# Fitting a helical minibinder to a Pseudonocardia tautomerase family protein

The starting design was a 73-residue minibinder with three helices and no settled way of sitting on its target, a tautomerase family protein from Pseudonocardia.

Target sequence: MPFYQCTTQAGLLTDGQKADLAREITRIHCAATGAPESFVTVSYHEVSPADLYVAGEPSSASRITGLIRAGRPESVTLELLTGISHAWTTVTGRPESDIACFLQEIDARHVMEGGRVLPRPGEEQRWLAHQN

Starting binder: SEEEAALLLVKMMREEMSLLVEKTKDLPEKERNKIYREARKEFREMWEKNKGDSEEAKKEFEDFMFLIKLVFS

Folding the sequences together gives this model.
């Protein structure tokens, strides 16, 4: 279910860097949560230099937003934020001051995958029993 | 029949998974999900050894395998 969205200036990342970063985000998410890799989505939104502002000025900064299932301990979200920020700097060679990472938690009952609304933590047995 | 045996196998796997989910509900997510990943792998192996040619049974097995992944996603 997790969906990571990377906003960056067009041309800042090569196709190879995009592939490397997407693999690292997937690895980090699965290590922190135990989730299967097949459900981790990473996308890139490239913008022109005129379309991103920081402090009211055009900026070459990058932003990573992760949409994840709610109900994990704060230690897990810290592991995700720290790991993803470091992976970005490692892949790009750019300073951490150029990246901000965000996590947005969503109720599992607001997520549909493969035509199935997901179970909340603790509802898995009941949810499995009601699937055909 | 071969189809009936394959459908029964899937039903047994569902029952085993339901019991496993209940037994593991209080474990940390990482530990629980590792157990589910290993169980899913064992279900795949058991299916491959005992499967017939039934399209219906295969569809139910693959749906069950997908449902397990959703549990630990």
């Amino acid at each position: 279910m997790p969906f990571y969205q990377c906003t960056t200036q067009a041309g800042l990342l090569t196709d190879g860097q995009k592939a490397d970063l997407a693999r690292e985000i997937t690895r980090i998410h699965c290590a922190a949560t135990g989730a299967p890799e097949s459900f981790v989505t990473v996308s890139y939104h490239e913008v022109s230099p005129a379309d991103l502002y920081v402090a009211g000025e055009p900026s070459s900064a990058s932003r990573i937003t992760g949409l994840i299932r709610a109900g994990r301990p704060e230690s897990v979200t810290l592991e995700l934020l720290t790991g993803i920020s470091h992976a970005w700097t490692t892949v790009t060679g750019r300073p951490e001051s150029d990246i901000a990472c965000f996590l947005q938690e969503i109720d599992a009952r607001h997520v549909m995958e493969g035509g199935r609304v997901l179970p909340r933590p603790g509802e898995e047995q009941r949810w499995l029993a009601h699937q055909n | 029949s071969e189809e009936e045996a394959a459908l029964l196998l899937v039903k047994m796997m569902r029952e085993e998974m339901s019991l496993l989910v209940e037994k593991t509900k209080d474990l940390p997510e990482k530990e629980r999900n590792k157990i589910y990943r290993e169980a899913r792998k064992e279900f795949r192996e058991m299916w491959e050894k005992n499967k017939g040619d039934s399209e219906e049974a295969k569809k139910e097995f693959e749906d069950f395998m997908f449902l397990i992944k959703l549990v630990f996603s």

Every structure and outcome here was computed, with nothing measured in an assay. Each design added mutations to the best design so far, initially the starting binder.

## Helix 2 and its neighbors

The first design carried V21A in helix 1 with K30D and R32Q in helix 2, and its predicted affinity fell. The mutations trimmed a hydrophobic side chain, reversed one positive charge and removed another. Neither binder could be placed reliably, so no contact explained the drop.

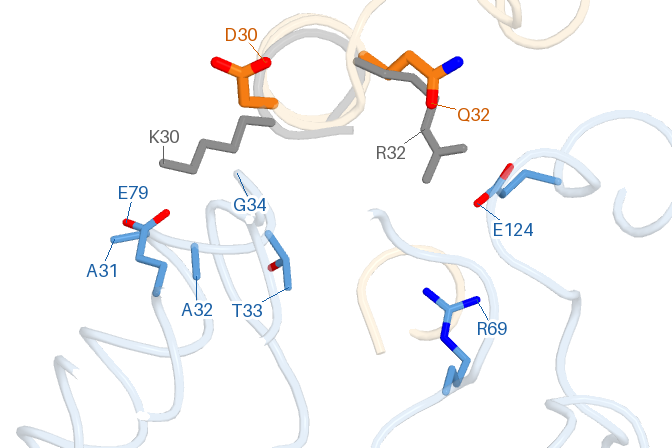
Binder mutations K30D and R32Q, with old side chains in gray, new ones in orange and target residues, including A31, T33, R69 and E124, in blue. Only one of the repeated predictions is pictured each time, with dashes for its possible hydrogen bonds; the text follows the consensus of the predictions, so the two can differ.

Taken together, E22T in helix 1 and E29Y in helix 2 appeared to disfavor binding in the prediction. Both removed a negative charge, but the pose stayed uncertain and neither could be singled out.

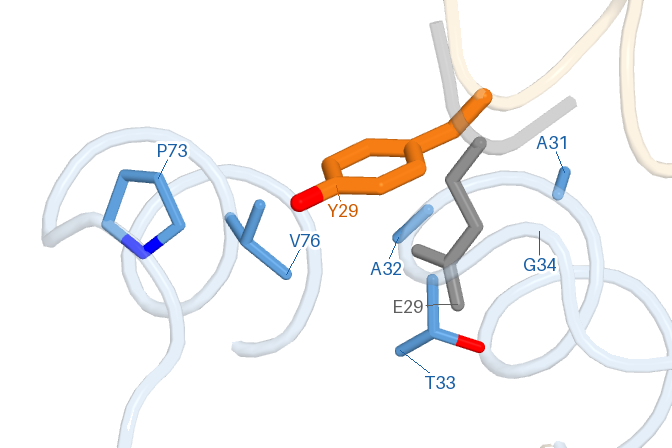
E29Y near target T33, G34, P73 and V76, with the old binder laid onto the new pose.

Swapping in N33T left a weaker predicted binder. Threonine branches close to the backbone and is an indifferent helix former, though so is asparagine, and without a dependable pose the cause remained open.

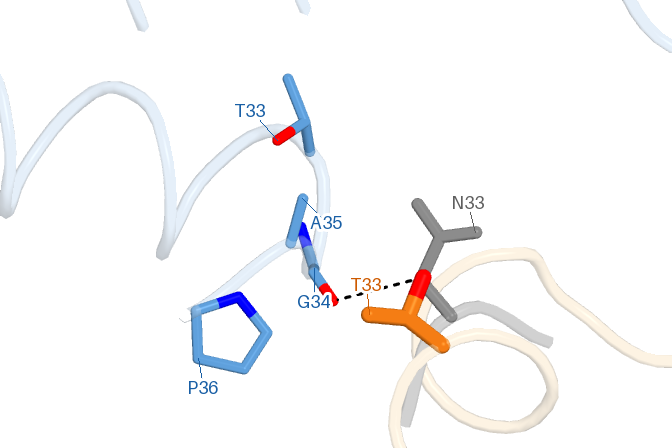
N33T beside target T33, G34, A35 and P36.

With E29F in helix 2 and D63E in helix 3 included, the binder was expected to underperform the start. One mutation traded an acid for an aromatic ring and the other lengthened an acid. No clear interface emerged to account for the loss.

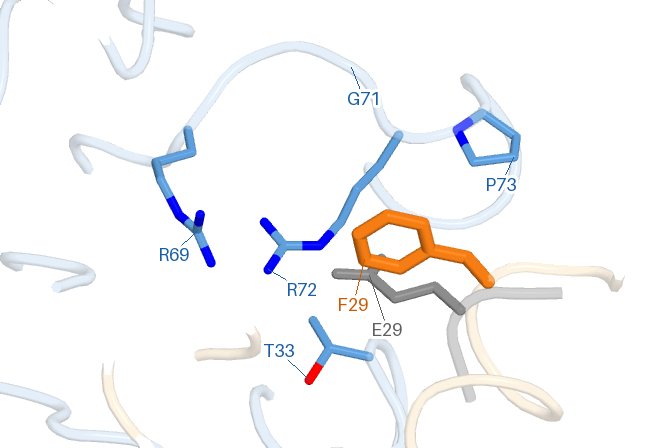
E29F near target T33, R69, R72 and P73.

## Along helix 3

The sequence containing L70K and F72L bound more loosely in the model. It put a charge in place of one hydrophobic side chain and shrank another. That may have left helix 3 less nonpolar surface to bury, though its placement was too uncertain to tell.

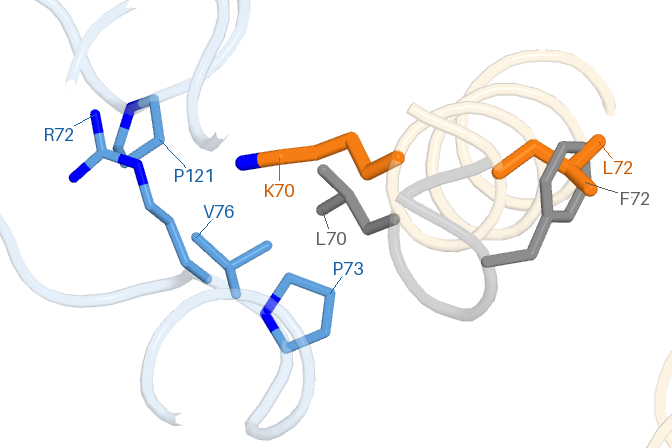
L70K and F72L with target R72, P73, V76 and P121, the old binder laid onto the new pose.

When the binder carried F66R, its computed affinity dropped. Here a single mutation turned an aromatic side chain into a charged one, hinting that helix 3 benefited from the ring or disliked the charge. There were still no trustworthy contacts to check.

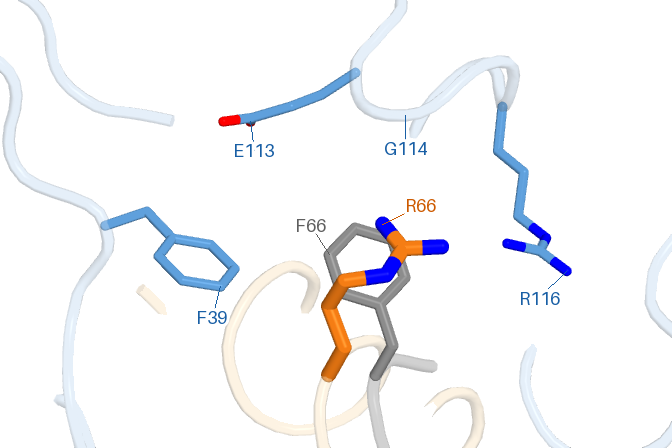
F66R among target F39, E113, G114 and R116.

As a group, E22W, E29S and F72Y, one in each helix, appeared roughly neutral for predicted binding. Removing two acids and adding a hydroxyl to the ring at position 72 left the pose unresolved, and the start remained the best design so far.

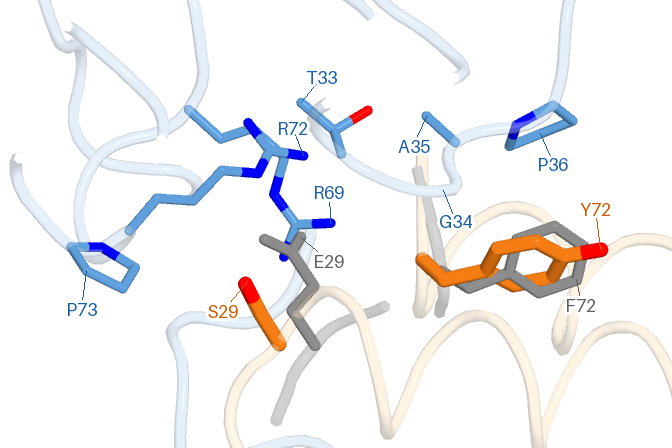
F72Y and E29S with target T33, P36, R69 and R72.

Swapping in M17L in helix 1 and F72M in helix 3 made a far stronger predicted binder. A defined pose appeared, with binder L17 resting against target L128 and binder M72 against target P36. Both were nonpolar pairings: leucine suits another leucine, and flexible methionine can mold itself to a proline ring. Either mutation or both could have driven the gain, and both were carried forward.

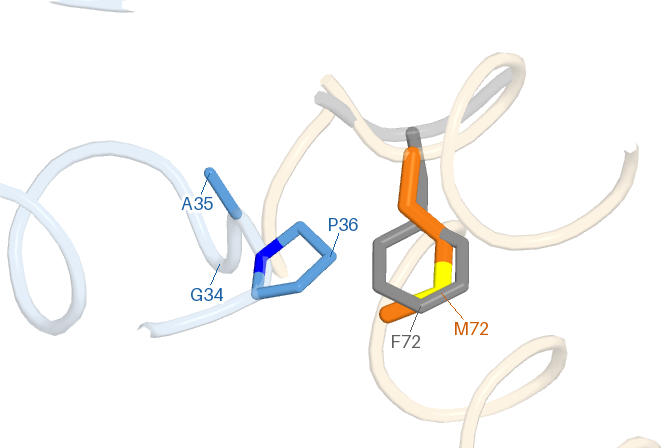
F72M beside target G34, A35 and P36.

## Facing the target's C-terminal helix

With R14N included in helix 1, the binder was predicted to trail the best design so far. Binder R14 had hydrogen-bonded to the backbone of target Q131, despite lying near the like charge of target R116. The shorter asparagine made no lasting contact, suggesting that arginine's reach was worth the repulsion.

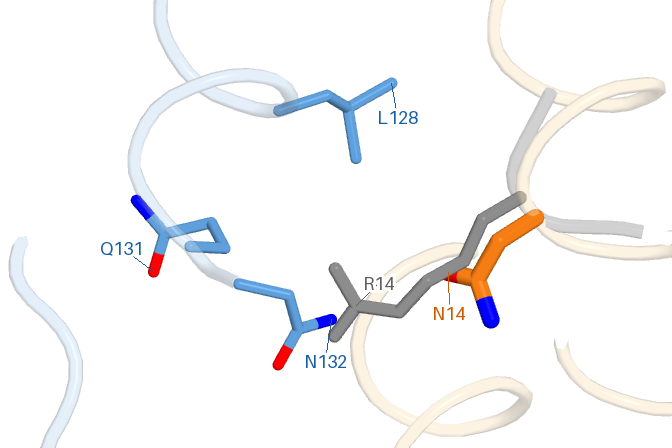
R14N near target L128, Q131 and N132.

The sequence containing V71L, in helix 3, was modelled as binding more tightly and became the best design so far. Valine had touched target E124, W127 and L128, while leucine kept only E124 and W127. Binder E22 also lost its packing against target Q125, and binder L67 against target L128. The contacts therefore did not explain the gain, though leucine's greater liking for helices may have helped.

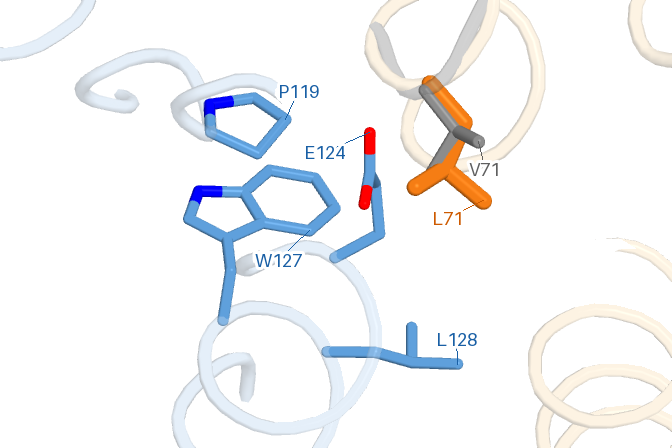
V71L with target P119, E124, W127 and L128.

When the binder carried R14A, its predicted affinity fell sharply. Alanine's side chain could not replace the hydrogen bond to the backbone of target Q131, and the binder no longer had a reliable pose. Together with R14N, this pointed to a need for a long hydrogen-bond donor here.

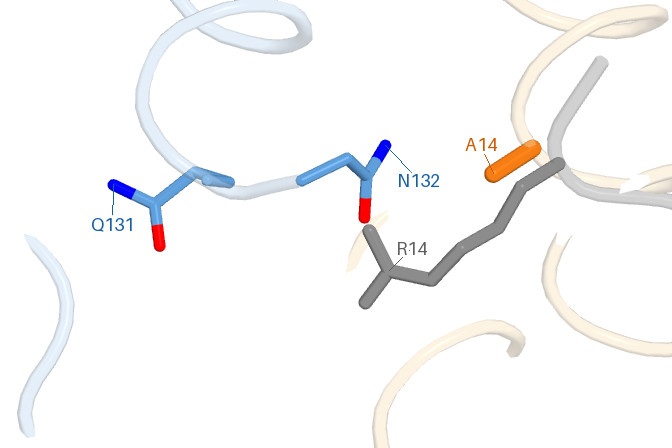
R14A near target Q131 and N132.

Taken on its own, V21L appeared binding-neutral in the prediction and was not kept. The larger helix 1 side chain retained valine's contacts with target E124 and Q125 and also reached L128. Binder R14 gained a hydrogen bond to the backbone of target L128 and no longer sat close to target R116, yet these favorable-looking changes brought no clear benefit.

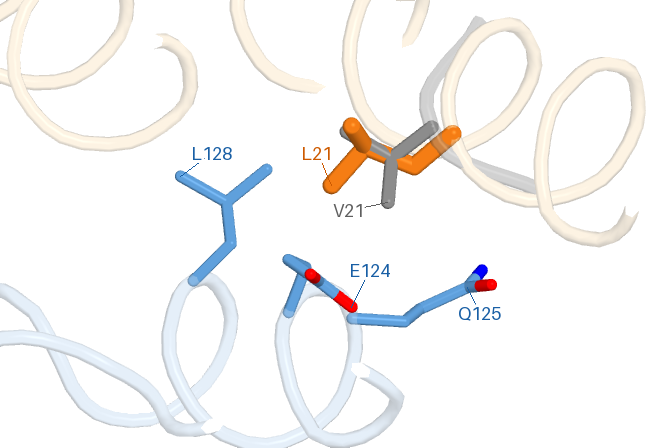
V21L against target E124, Q125 and L128.

## The hydrophobic patch and its charged rim

Swapping in E29Q and L70H left a much weaker predicted binder, with no dependable pose. Binder E29 had formed salt bridges with target R69 and R72, which neutral glutamine cannot do. Binder L70 had nestled among target F39, E113, R116, L118 and W127, where the aromatic and aliphatic groups probably suited leucine better than polar histidine. Either loss could have been responsible.

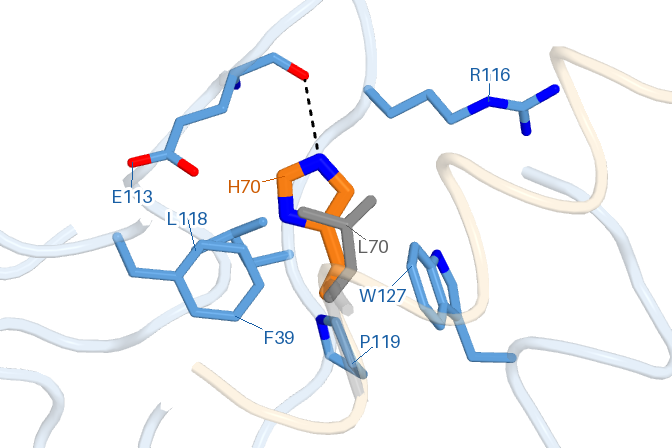
L70H among target F39, E113, R116, L118 and W127.

With L67K and L70N included, the binder was expected to fall far behind the best design so far. Binder L67 had lain against target R116, W127 and Q131, one helical turn from L70. Making both leucines polar likely stripped the nonpolar cover from target W127, and lysine may also have repelled R116. The pose again became uncertain.

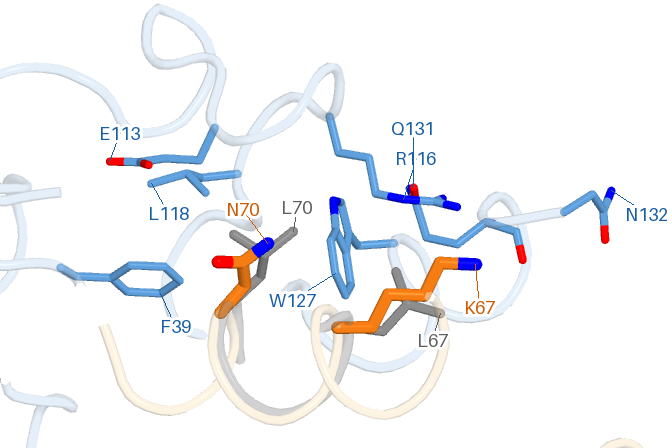
L70N and L67K with target F39, R116, L118, W127 and Q131, the variant laid onto the earlier design's pose.

The sequence containing S18M, V21L and D63E bound more tightly in the model, and all three were carried forward. Binder S18 had hydrogen-bonded to target Q125, whereas methionine packed against Q125 and L128, and binder L21 again reached L128. In helix 3, D63 had only grazed target R116, but the longer glutamate formed a salt bridge with it.

Elsewhere, binder E22 gained a hydrogen bond to target Q125, binder R14 was no longer near target R116, and binder L70 lost touch with target E113. Since V21L alone had been neutral, the gain plausibly involved S18M, D63E or the combination. D63E had also appeared in a poorer design alongside E29F, so it was no guarantee of improvement.

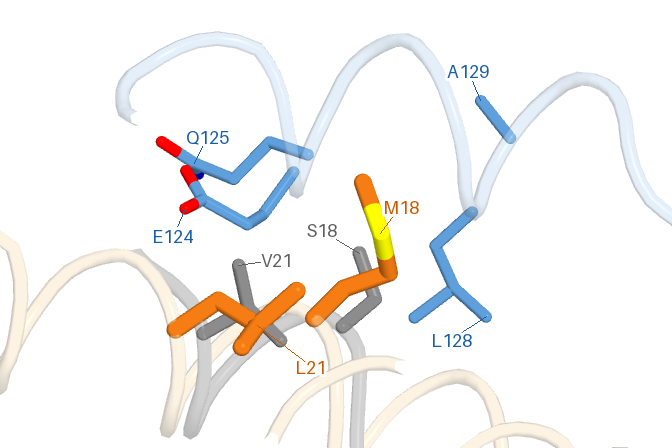
V21L and S18M against target E124, Q125, L128 and A129.

## Across helices 1 and 3

When the binder carried A6L, its predicted affinity held about steady. Neither alanine nor leucine at this early helix 1 position made a consistent contact with the target, so the added bulk presumably had nothing to grip. The mutation was not kept.

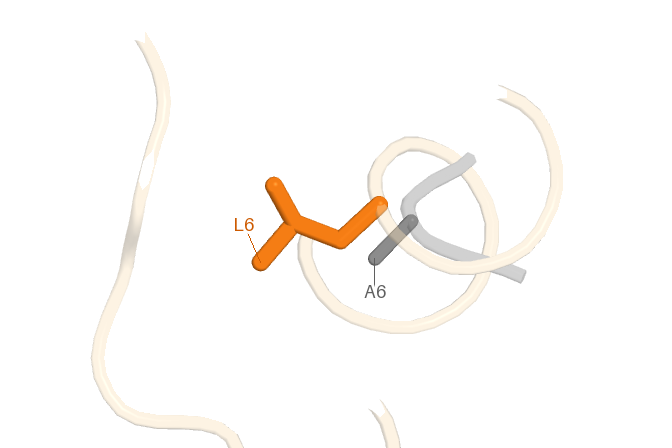
A6L, with no target residue close enough to be drawn.

Taken together, L17Y, F66K and L67E appeared to strongly disfavor binding in the prediction. Binder Y17 still met target L128. Binder F66 had packed against target F39, E113 and G114, but lysine kept only G114, adding a hydrogen bond to its backbone. Binder E67 stayed against target W127, L128 and Q131 and formed a salt bridge with R116.

Other contacts shifted both ways: binder M18 gained a backbone hydrogen bond to target Q125, for example, while binder R14 and E22 lost their hydrogen bonds to target Q131 and Q125, respectively. The new polar bonds may not have repaid the cost of putting charges against a nonpolar surface, though no single mutation could be blamed.

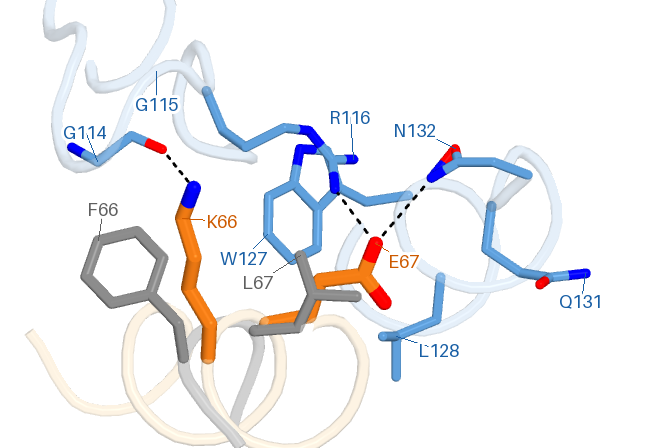
L67E and F66K near target G114, R116, W127, L128 and Q131.

## What this target wants from a binder

The best design overall combined M17L, S18M, V21L, D63E, V71L and F72M. It was predicted to bind far better than the start, with moderate confidence in its modelled interface.

Its sequence: SEEEAALLLVKMMREELMLLLEKTKDLPEKERNKIYREARKEFREMWEKNKGDSEEAKKEFEEFMFLIKLLMS

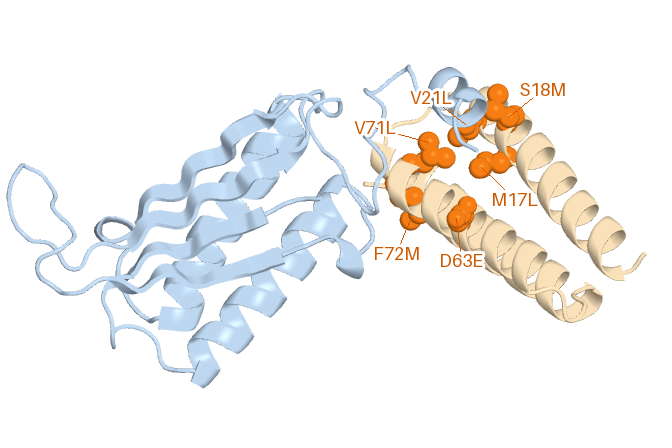
The whole final complex, with the target in pale blue, the binder in pale orange and side chains that differ from the start as orange spheres.

The predictions favored a hydrophobic center. On helix 3, binder F66, L67, L70 and L71 covered the surface around target F39, L118 and W127, while M72 met target P36. On helix 1, binder L17, M18 and L21 gathered around target L128. Of the retained mutations, only V71L showed a benefit by itself.

Around that center, the favored design used polar side chains with enough reach. Binder R14 hydrogen-bonded to the backbone of target L128 and Q131, and binder E22 to target Q125. Salt bridges joined binder E29 to target R69 and R72, binder E63 to target R116, and binder R32 to target E124. Binder K30, N33 and R37 bonded to the target backbone at A31, T33 and G34.

The predictions argued against shortening binder R14 and against polar or charged residues at binder positions 66, 67 and 70, although the evidence for 67 and 70 came only from combined mutations. They favored keeping that helix 3 face nonpolar, with complementary charges at its rim.